Engineer: The target is PCRF domain-containing protein, possibly just one domain of it, with this sequence: MTTIPVKKELLEELVDLKLKFLYDEIDKILAKWSYESPTQLLQDAKTGVLEEAEDDAITLKHLIDQREELFNLKRDWNNL
The binder is a nanobody, numbered sequentially along the chain, and it starts as: QVQLVESGGGLVQAGDSLRLACAASGIKFFMFQMGWFRQAPGKEREYIARISRGGRLTYYADSVKGRYTISRDNAKNTAYLQMNSLKPEDTANYYCAAGGLDVVLRSDNEALYWGQGTQVTVSS

Structure prediction before any mutation:
């Protein structure tokens, strides 16, 4: 495993840029289907209420998972 | 420190338009749902409008639907409220609010941050 030292401020900036991208992509999917709640869209795709959104729901779930991973990382930094 | 600063209020006549702005600092603006509320003298604070984090979804209270337009510019960390066809009953102190993650910003309980308010007075 190879690591390199980086300034915390640079890493935070990069994470914030990724978060901005993730939030925008989530917003695009929600707007496409006119949903306010990601949870509701995921549920409706899973139960067949909105079967045509299955591919977007998979993407949405992935985007949300990435967002949560980055939030966990930021939280860990603030506890150091 | 988080600050939401409203501007653009004033005294206008019925039928006029006003554009309010809410400048945000101290937060990652793109992470927050933004909303506008108002409070007329002697009344409870009233939800008016809210906008999704990316600006693509907007929602309005029935009392202002068709007359008000909420928007945001994430590059400028600013939310806006365009108010058209103003009526004397629109007279109120107008507040912007930021809602946290996974909430629907429809009442005071969902707001994490509030501005100080800007007064809009509509004379007949």
């Amino acid at each position: 495993m190879t690591t390199i030292p980086v300034k915390k401020e640079l890493l935070e900036e990069l994470v914030d840029l990724k978060l901005k991208f993730l939030y925008d992509e989530i917003d695009k999917i929600l707007a496409k289907w006119s949903y306010e709640s990601p949870t509701q869209l995921l549920q409706d795709a899973k139960t067949g209420v909105l079967e045509e959104a299955e591919d977007d729901a998979i993407t949405l779930k992935h985007l949300i998972d990435q967002r949560e991973e980055l939030f966990n990382l930021k939280r860990d930094w603030n506890n150091l | 420190q988080v600050q939401l600063v409203e501007s653009g209020g004033g005294l206008v006549q019925a039928g006029d338009s006003l554009r309010l702005a809410c400048a945000a600092s101290g937060i990652k603006f793109f992470m927050f749902q933004m909303g506008w509320f108002r409070q007329a003298p002697g009344k409870e604070r009233e939800y008016i409008a809210r906008i999704s984090r990316g600006g693509r979804l907007t929602y309005y209270a029935d009392s202002v639907k068709g007359r008000y337009t909420i928007s945001r510019d994430n590059a400028k960390n600013t939310a806006y409220l365009q108010m058209n066809s103003l009526k004397p009953e629109d007279t109120a102190n107008y507040y912007c609010a930021a809602g946290g993650l996974d909430v629907v910003l429809r009442s005071d309980n969902e707001a994490l941050y509030w501005g100080q308010g800007t007064q809009v007075t509509v004379s007949s």

Analyst: Every structure and every shift in binding discussed here is computed by a prediction model; none of it is measured in a lab.

Engineer: The first trial is Gly55→Ser, in CDR2. Gly55 sits near the target's Asp27 but makes hardly any contact with it. Relative to the current lead, which is the starting design, would this swap be expected to raise or lower binding?

Analyst: Lower it, most likely. The new Ser55 is modelled as no more engaged with Asp27 than the glycine was. The visible change is next door: the binder's Arg56 loses its salt bridge with Asp27, while Phe30 gains a contact with the target's Asp16. The lost charge pairing may explain the predicted drop. The starting design stays the lead.

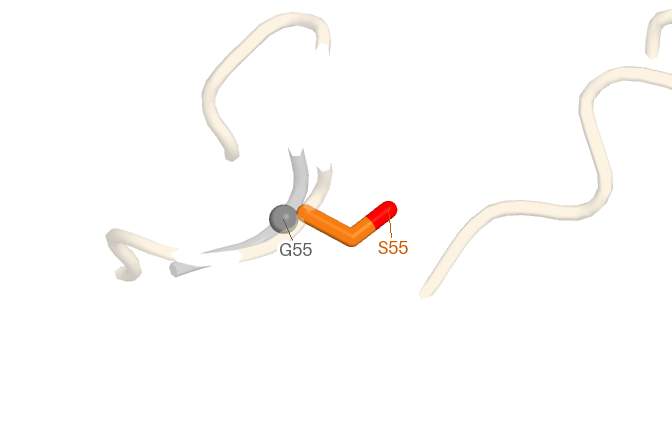
Close-up of Gly55→Ser, with the old residue in gray and the new one in orange; target residues are shown in blue in these views, but none is close enough to be drawn here. Throughout, dashed lines are the polar contacts of just the one model drawn; only those that persist from model to model count as bonds in the text.

Engineer: Next is Val104→Thr, in CDR3. Val104 rests against the target's Glu36. Is the variant predicted to bind more tightly than the current lead?

Analyst: No; binding is predicted to be much weaker, and the model no longer settles on a reliable placement for the binder, so there are no new contacts to read. Threonine is close to valine in size but more polar, so a likely reason is that this spot favors a purely greasy side chain. The lead is unchanged.

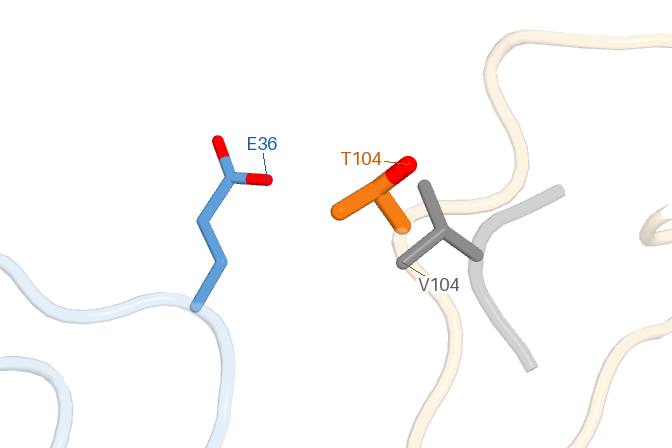
Close-up of Val104→Thr, with the target's Glu36 drawn.

Engineer: Now Phe30→His, in CDR1. Phe30 lies against the target's Leu19, Lys20 and Tyr23. How would binding be expected to shift if the binder took on this swap?

Analyst: It would likely weaken, and by a large margin. The predicted pose becomes unreliable here too. Histidine keeps an aromatic ring, but a smaller and more polar one, which probably suits this largely greasy patch less well. The lead keeps Phe30.

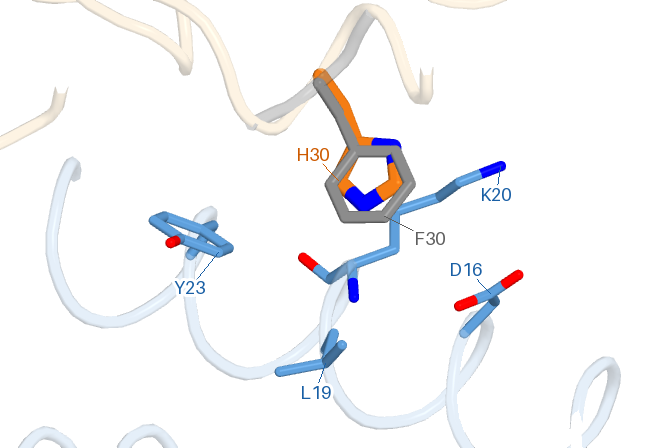
Close-up of Phe30→His, the variant laid onto the earlier design's pose, with the target's Asp16, Leu19, Lys20 and Tyr23 drawn.

Engineer: The next trial is Gln33→Lys, also in CDR1. Gln33 has no steady contact with the target. Is predicted binding up or down, relative to the current lead?

Analyst: Up, most likely, and strongly. The side chain of Lys33 is modelled forming a hydrogen bond to the backbone of the target's Glu36. Other contacts rearrange: the binder's Arg53 gains a salt bridge with Asp27, and Leu101 moves off Tyr23 and onto Pro38 and Arg67. Ser52 loses its hydrogen bond to Asp27, and Leu57 loses its contact with Leu30. A positive charge placed near acidic Glu36 is a plausible source of the predicted gain. This variant becomes the current lead.

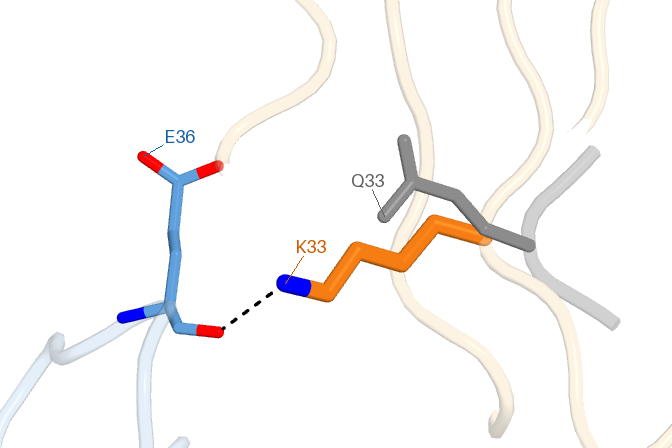
Close-up of Gln33→Lys, with the target's Glu36 drawn.

Engineer: With Lys33 in place, the next swap is Leu57→Phe, in CDR2. Leu57 now touches only the target's Ala31. Is the variant predicted to bind more tightly than the current lead?

Analyst: No; the prediction is much weaker binding. Phe57 actually reaches more of the target, touching Asp27, Lys28 and Ala31. Around it, though, Gly54 loses its backbone hydrogen bond to Asp27, Arg56 comes away from Ala31, and the binder's Lys28 ends up near the target's Lys74, a like charge. The larger ring may be displacing its neighbors. The lead keeps Leu57.

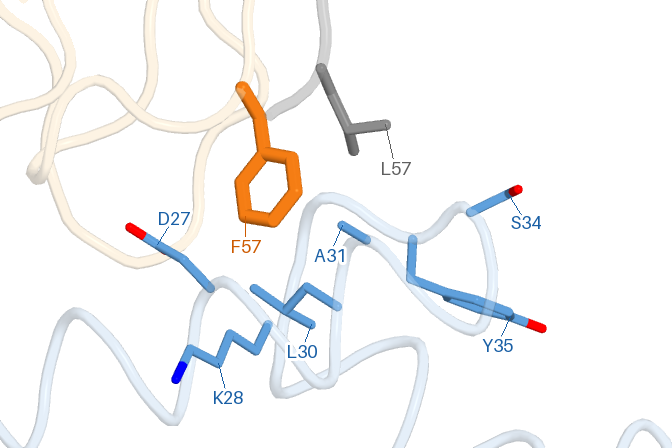
Close-up of Leu57→Phe, with the target's Asp27, Lys28, Leu30, Ala31, Ser34 and Tyr35 drawn.

Engineer: Then Arg56→Glu, in CDR2. Arg56 forms salt bridges with the target's Asp24 and Asp27 and lies along Asp27, Lys28 and Ala31, though Lys28 is a like charge close by. How would binding be expected to shift?

Analyst: It would probably weaken, again by a lot. Glu56 holds no steady contact with the target. The binder's Arg53 partly steps in, with a salt bridge to Asp24 and a side-chain hydrogen bond to the backbone of Tyr23, but the predicted binding does not recover. The likely reason is charge: a negative side chain now faces two aspartates. Arg56 remains.

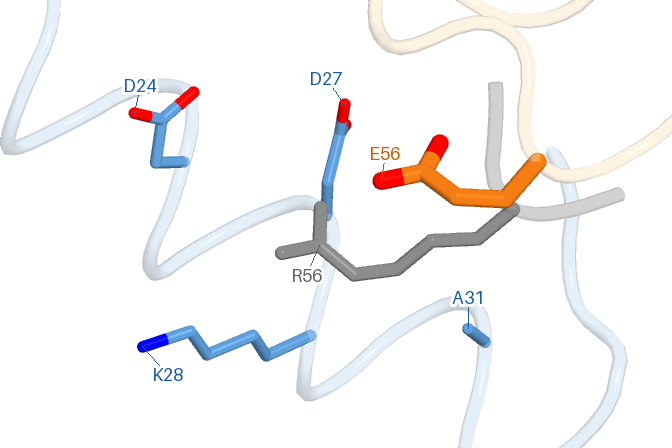
Close-up of Arg56→Glu, with the target's Asp24, Asp27, Lys28 and Ala31 drawn.

Engineer: Next, Tyr59→Leu, at the edge of CDR2. Tyr59 rests against the target's Glu36. Would this be expected to raise or lower binding?

Analyst: Lower it, most likely, and sharply. Leu59 has no steady contact with the target in the model. Leucine lacks both the aromatic ring and the hydroxyl, and the trial cannot say which of them matters more. Tyr59 stays.

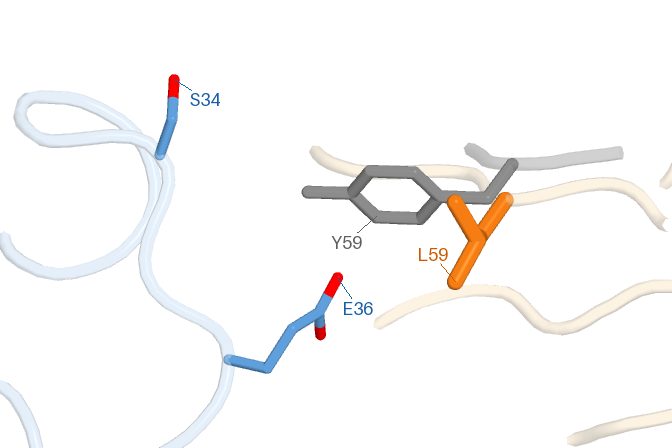
Close-up of Tyr59→Leu, with the target's Ser34 and Glu36 drawn.

Engineer: Now Arg50→Lys, in CDR2. Arg50 makes a salt bridge with the target's Glu36. Is the variant predicted to bind more tightly than the current lead?

Analyst: No, binding is predicted to be essentially unchanged. Lys50 makes the same salt bridge with Glu36, which fits one positive side chain standing in for another. With nothing gained, the lead keeps Arg50.

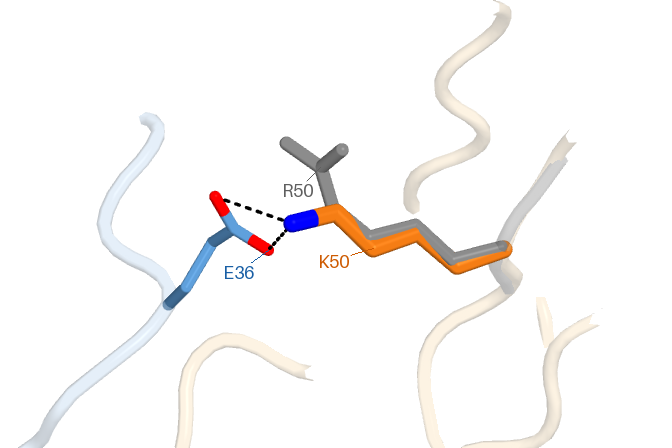
Close-up of Arg50→Lys, with the target's Glu36 drawn.

Engineer: Back to CDR1 for Phe30→Leu. Phe30 still lies against the target's Leu19, Lys20 and Tyr23. How would binding be expected to shift?

Analyst: It would likely weaken, by a wide margin, and the model finds no dependable pose. Leucine is greasy but has no ring, so greasiness alone seems not to be enough at this position. Phe30 is kept.

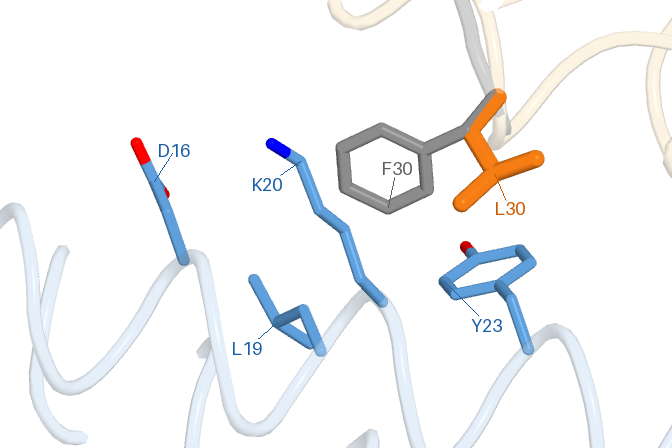
Close-up of Phe30→Leu, the variant laid onto the earlier design's pose, with the target's Asp16, Leu19, Lys20 and Tyr23 drawn.

Engineer: The next trial is Leu101→Tyr, in CDR3. In the current lead, Leu101 touches the target's Pro38 and Arg67. Is predicted binding up or down?

Analyst: Down, most likely, and far down. The predicted placement of the binder is lost, so Tyr101 has no contacts worth interpreting. Tyrosine is bulkier than leucine and carries a polar hydroxyl; either could be the problem. Leu101 stays.

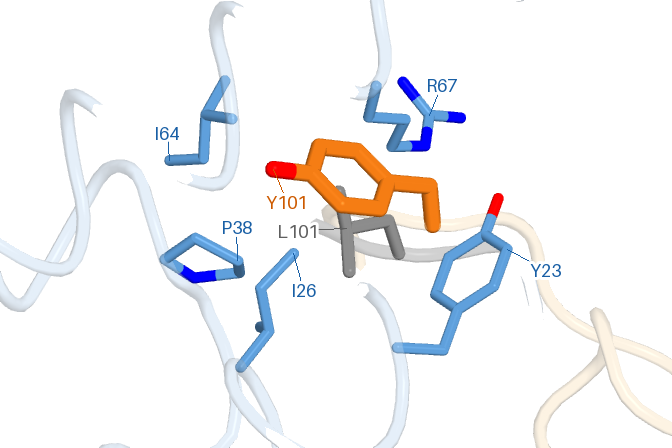
Close-up of Leu101→Tyr, with the target's Tyr23, Ile26, Pro38, Ile64 and Arg67 drawn.

Engineer: Position 30 again, this time Phe30→Ala, with the same three target neighbors: Leu19, Lys20 and Tyr23. Is this variant predicted to bind more tightly than the current lead?

Analyst: No; binding is predicted to be much weaker, once more without a trustworthy pose. Alanine removes nearly all of the side chain, so there is probably too little left to cover those neighbors. The lead does not change.

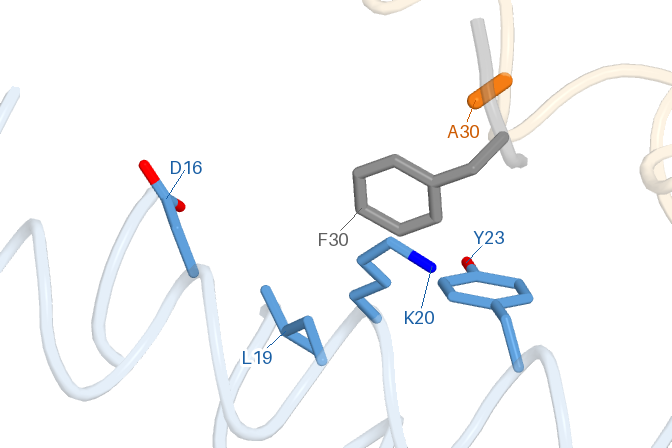
Close-up of Phe30→Ala, with the target's Asp16, Leu19, Lys20 and Tyr23 drawn.

Engineer: Now a different swap at position 57, Leu57→Gln. Leu57 touches the target's Ala31. How would binding be expected to shift?

Analyst: It would probably strengthen, by a clear step. Gln57 keeps the contact with Ala31, and its side chain adds a hydrogen bond to the backbone of the target's Tyr35. That extra polar contact is the likeliest reason. Nearby, Ser52 regains its hydrogen bond to Asp27, while Arg53 trades its salt bridge with Asp27 for a backbone hydrogen bond to the same residue. The binder's Lys28 also sits near the target's Lys74, a like charge that evidently does not cancel the predicted gain. This variant is the new current lead.

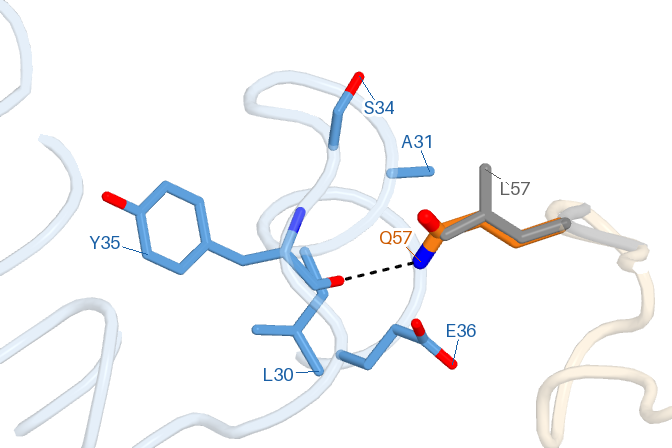
Close-up of Leu57→Gln, with the target's Leu30, Ala31, Ser34, Tyr35 and Glu36 drawn.

Engineer: With Lys33 and Gln57 both carried forward, the next trial is Val104→Ile. Val104 rests against the target's Glu36. Would this swap be expected to raise or lower binding?

Analyst: Neither; it would likely leave binding unchanged. Ile104 keeps the contact with Glu36. Isoleucine is only slightly larger and just as greasy, so the position appears to tolerate it. The lead keeps Val104.

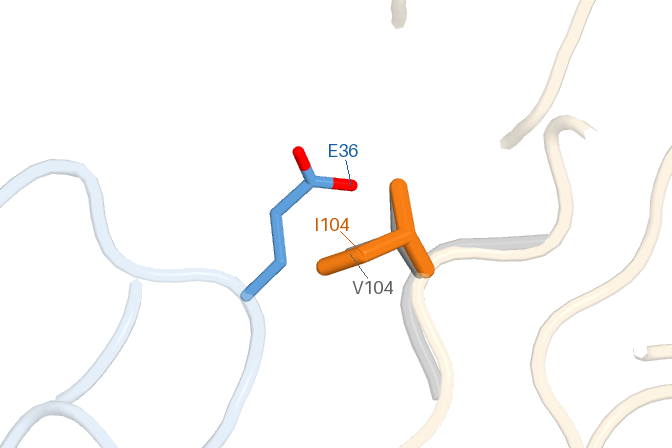
Close-up of Val104→Ile, with the target's Glu36 drawn.

Engineer: Next, Asn109→Glu, late in CDR3. Asn109 has no steady contact with the target. Is the variant predicted to bind more tightly than the current lead?

Analyst: No, the prediction is essentially the same binding. Glu109 makes no steady contact either, so the added negative charge seems to have little to act on. Asn109 stays.

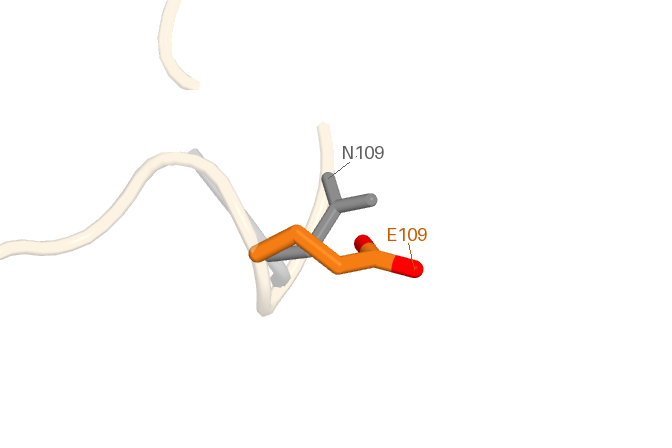
Close-up of Asn109→Glu; no target residue is close enough to be drawn.

Engineer: One more swap at position 30: Phe30→Tyr. Phe30 still covers the target's Leu19, Lys20 and Tyr23. How would binding be expected to shift?

Analyst: It would probably not shift. Tyr30 keeps all three contacts, also touches Asp16, and forms side-chain hydrogen bonds to both the side chain and the backbone of Asp16. The binder's Lys28 is no longer close to Lys74. Those look like improvements, yet the prediction does not reward them, and the contacts don't explain why. The lead keeps Phe30.

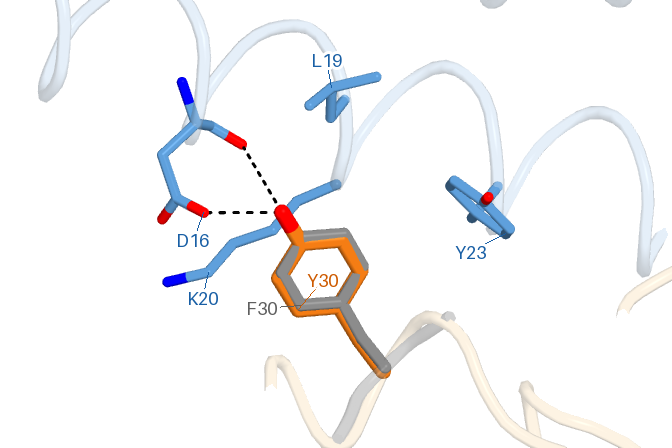
Close-up of Phe30→Tyr, with the target's Asp16, Leu19, Lys20 and Tyr23 drawn.

Engineer: Then Arg53→Val, in CDR2. Arg53 lies against the target's Tyr23 and makes a backbone hydrogen bond to Asp27. Is predicted binding up or down, relative to the current lead?

Analyst: Up, most likely, by a clear step. Val53 still touches Tyr23, keeps the backbone hydrogen bond, and now touches Asp27 as well. Elsewhere, Arg56 adds a backbone hydrogen bond to Asp27, Leu101 reaches Ile26, and Asp102 reaches Pro38. A compact, greasy side chain probably suits the spot beside Tyr23 better than a long charged one. This variant becomes the current lead.

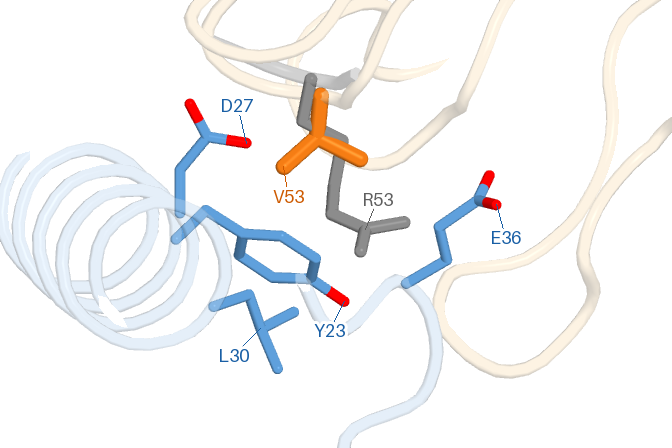
Close-up of Arg53→Val, with the target's Tyr23, Asp27, Leu30 and Glu36 drawn.

Engineer: Now Asp102→Asn, in CDR3. Asp102 forms side-chain hydrogen bonds to the target's Ser37 and Thr39, including the backbone of Thr39, and touches Pro38. Is the variant predicted to bind more tightly than the current lead?

Analyst: No, binding is predicted to be essentially unchanged. Asn102 keeps only a hydrogen bond to the side chain of Thr39. Asparagine is similar in size and still polar, which may be enough here, though the contacts don't explain why losing the others costs so little. Asp102 stays.

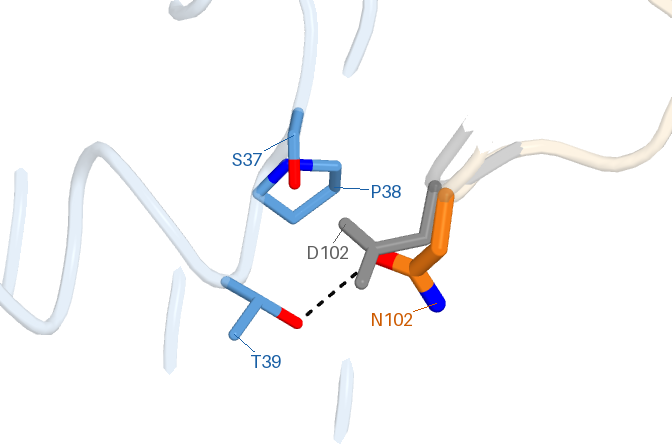
Close-up of Asp102→Asn, with the target's Ser37, Pro38 and Thr39 drawn.

Engineer: And Arg50→Thr? Arg50 makes its salt bridge with the target's Glu36. How would binding be expected to shift?

Analyst: It would probably not shift. Thr50 has no steady contact with the target, and Val53 loses its backbone hydrogen bond to Asp27. However, the binder's Arg106 forms a salt bridge with Glu36, and that replacement charge may make up for the loss. The lead keeps Arg50.

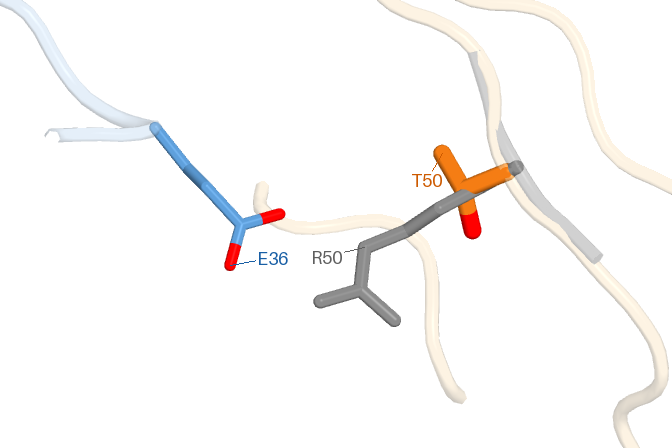
Close-up of Arg50→Thr, with the target's Glu36 drawn.

Engineer: Which design finishes as the overall best?

Analyst: The one carrying Gln33→Lys/Leu57→Gln/Arg53→Val. It is predicted to bind far better than the starting design, and its modelled interface is confident. Its sequence is: QVQLVESGGGLVQAGDSLRLACAASGIKFFMFKMGWFRQAPGKEREYIARISVGGRQTYYADSVKGRYTISRDNAKNTAYLQMNSLKPEDTANYYCAAGGLDVVLRSDNEALYWGQGTQVTVSS

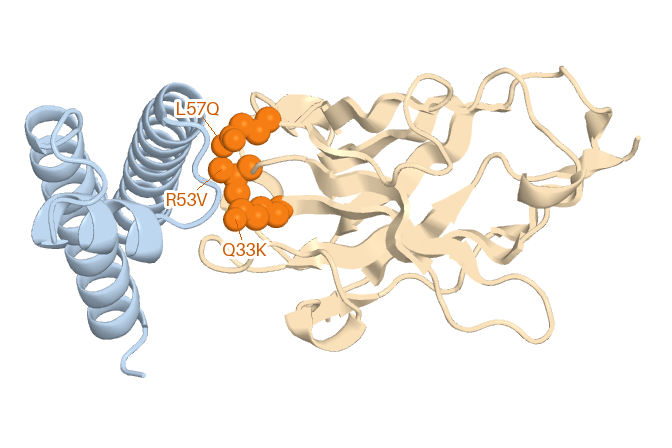
The whole final complex, with the target in pale blue, the binder in pale orange, and the side chains that differ from the start as orange spheres.

Engineer: So what does this target want from a binder?

Analyst: The predictions favor a large aromatic side chain at position 30, against Leu19, Lys20 and Tyr23. Phenylalanine and tyrosine serve about equally, while histidine, leucine and alanine are all predicted to do much worse.

Around the target's acidic residues, they favor positive charge where it has a partner. Lys33 near Glu36 gives the largest predicted gain. Arg56 faces Asp24 and Asp27, and reversing its charge is predicted to be costly. Position 50 is more forgiving: lysine matches arginine, and even threonine is tolerated, perhaps because Arg106 can take over.

Positive charge is not wanted everywhere in CDR2, since Val53 is predicted to do better than arginine beside Tyr23. At position 57, glutamine, which can touch Ala31 and hydrogen-bond to the backbone of Tyr35, is favored over leucine, and bulky phenylalanine is best avoided.

Near Glu36, the predictions favor keeping Tyr59 rather than leucine, and a greasy valine or isoleucine at position 104 rather than threonine. They also favor leucine over tyrosine at position 101. Position 102 accepts aspartate or asparagine, and position 109 seems indifferent to the one change tried. Gly55 looks better left alone than changed to serine.

Lys28, Met31, Ser52 and Gly54 also touch the target in the final model, but no trial changes them, so their importance remains open.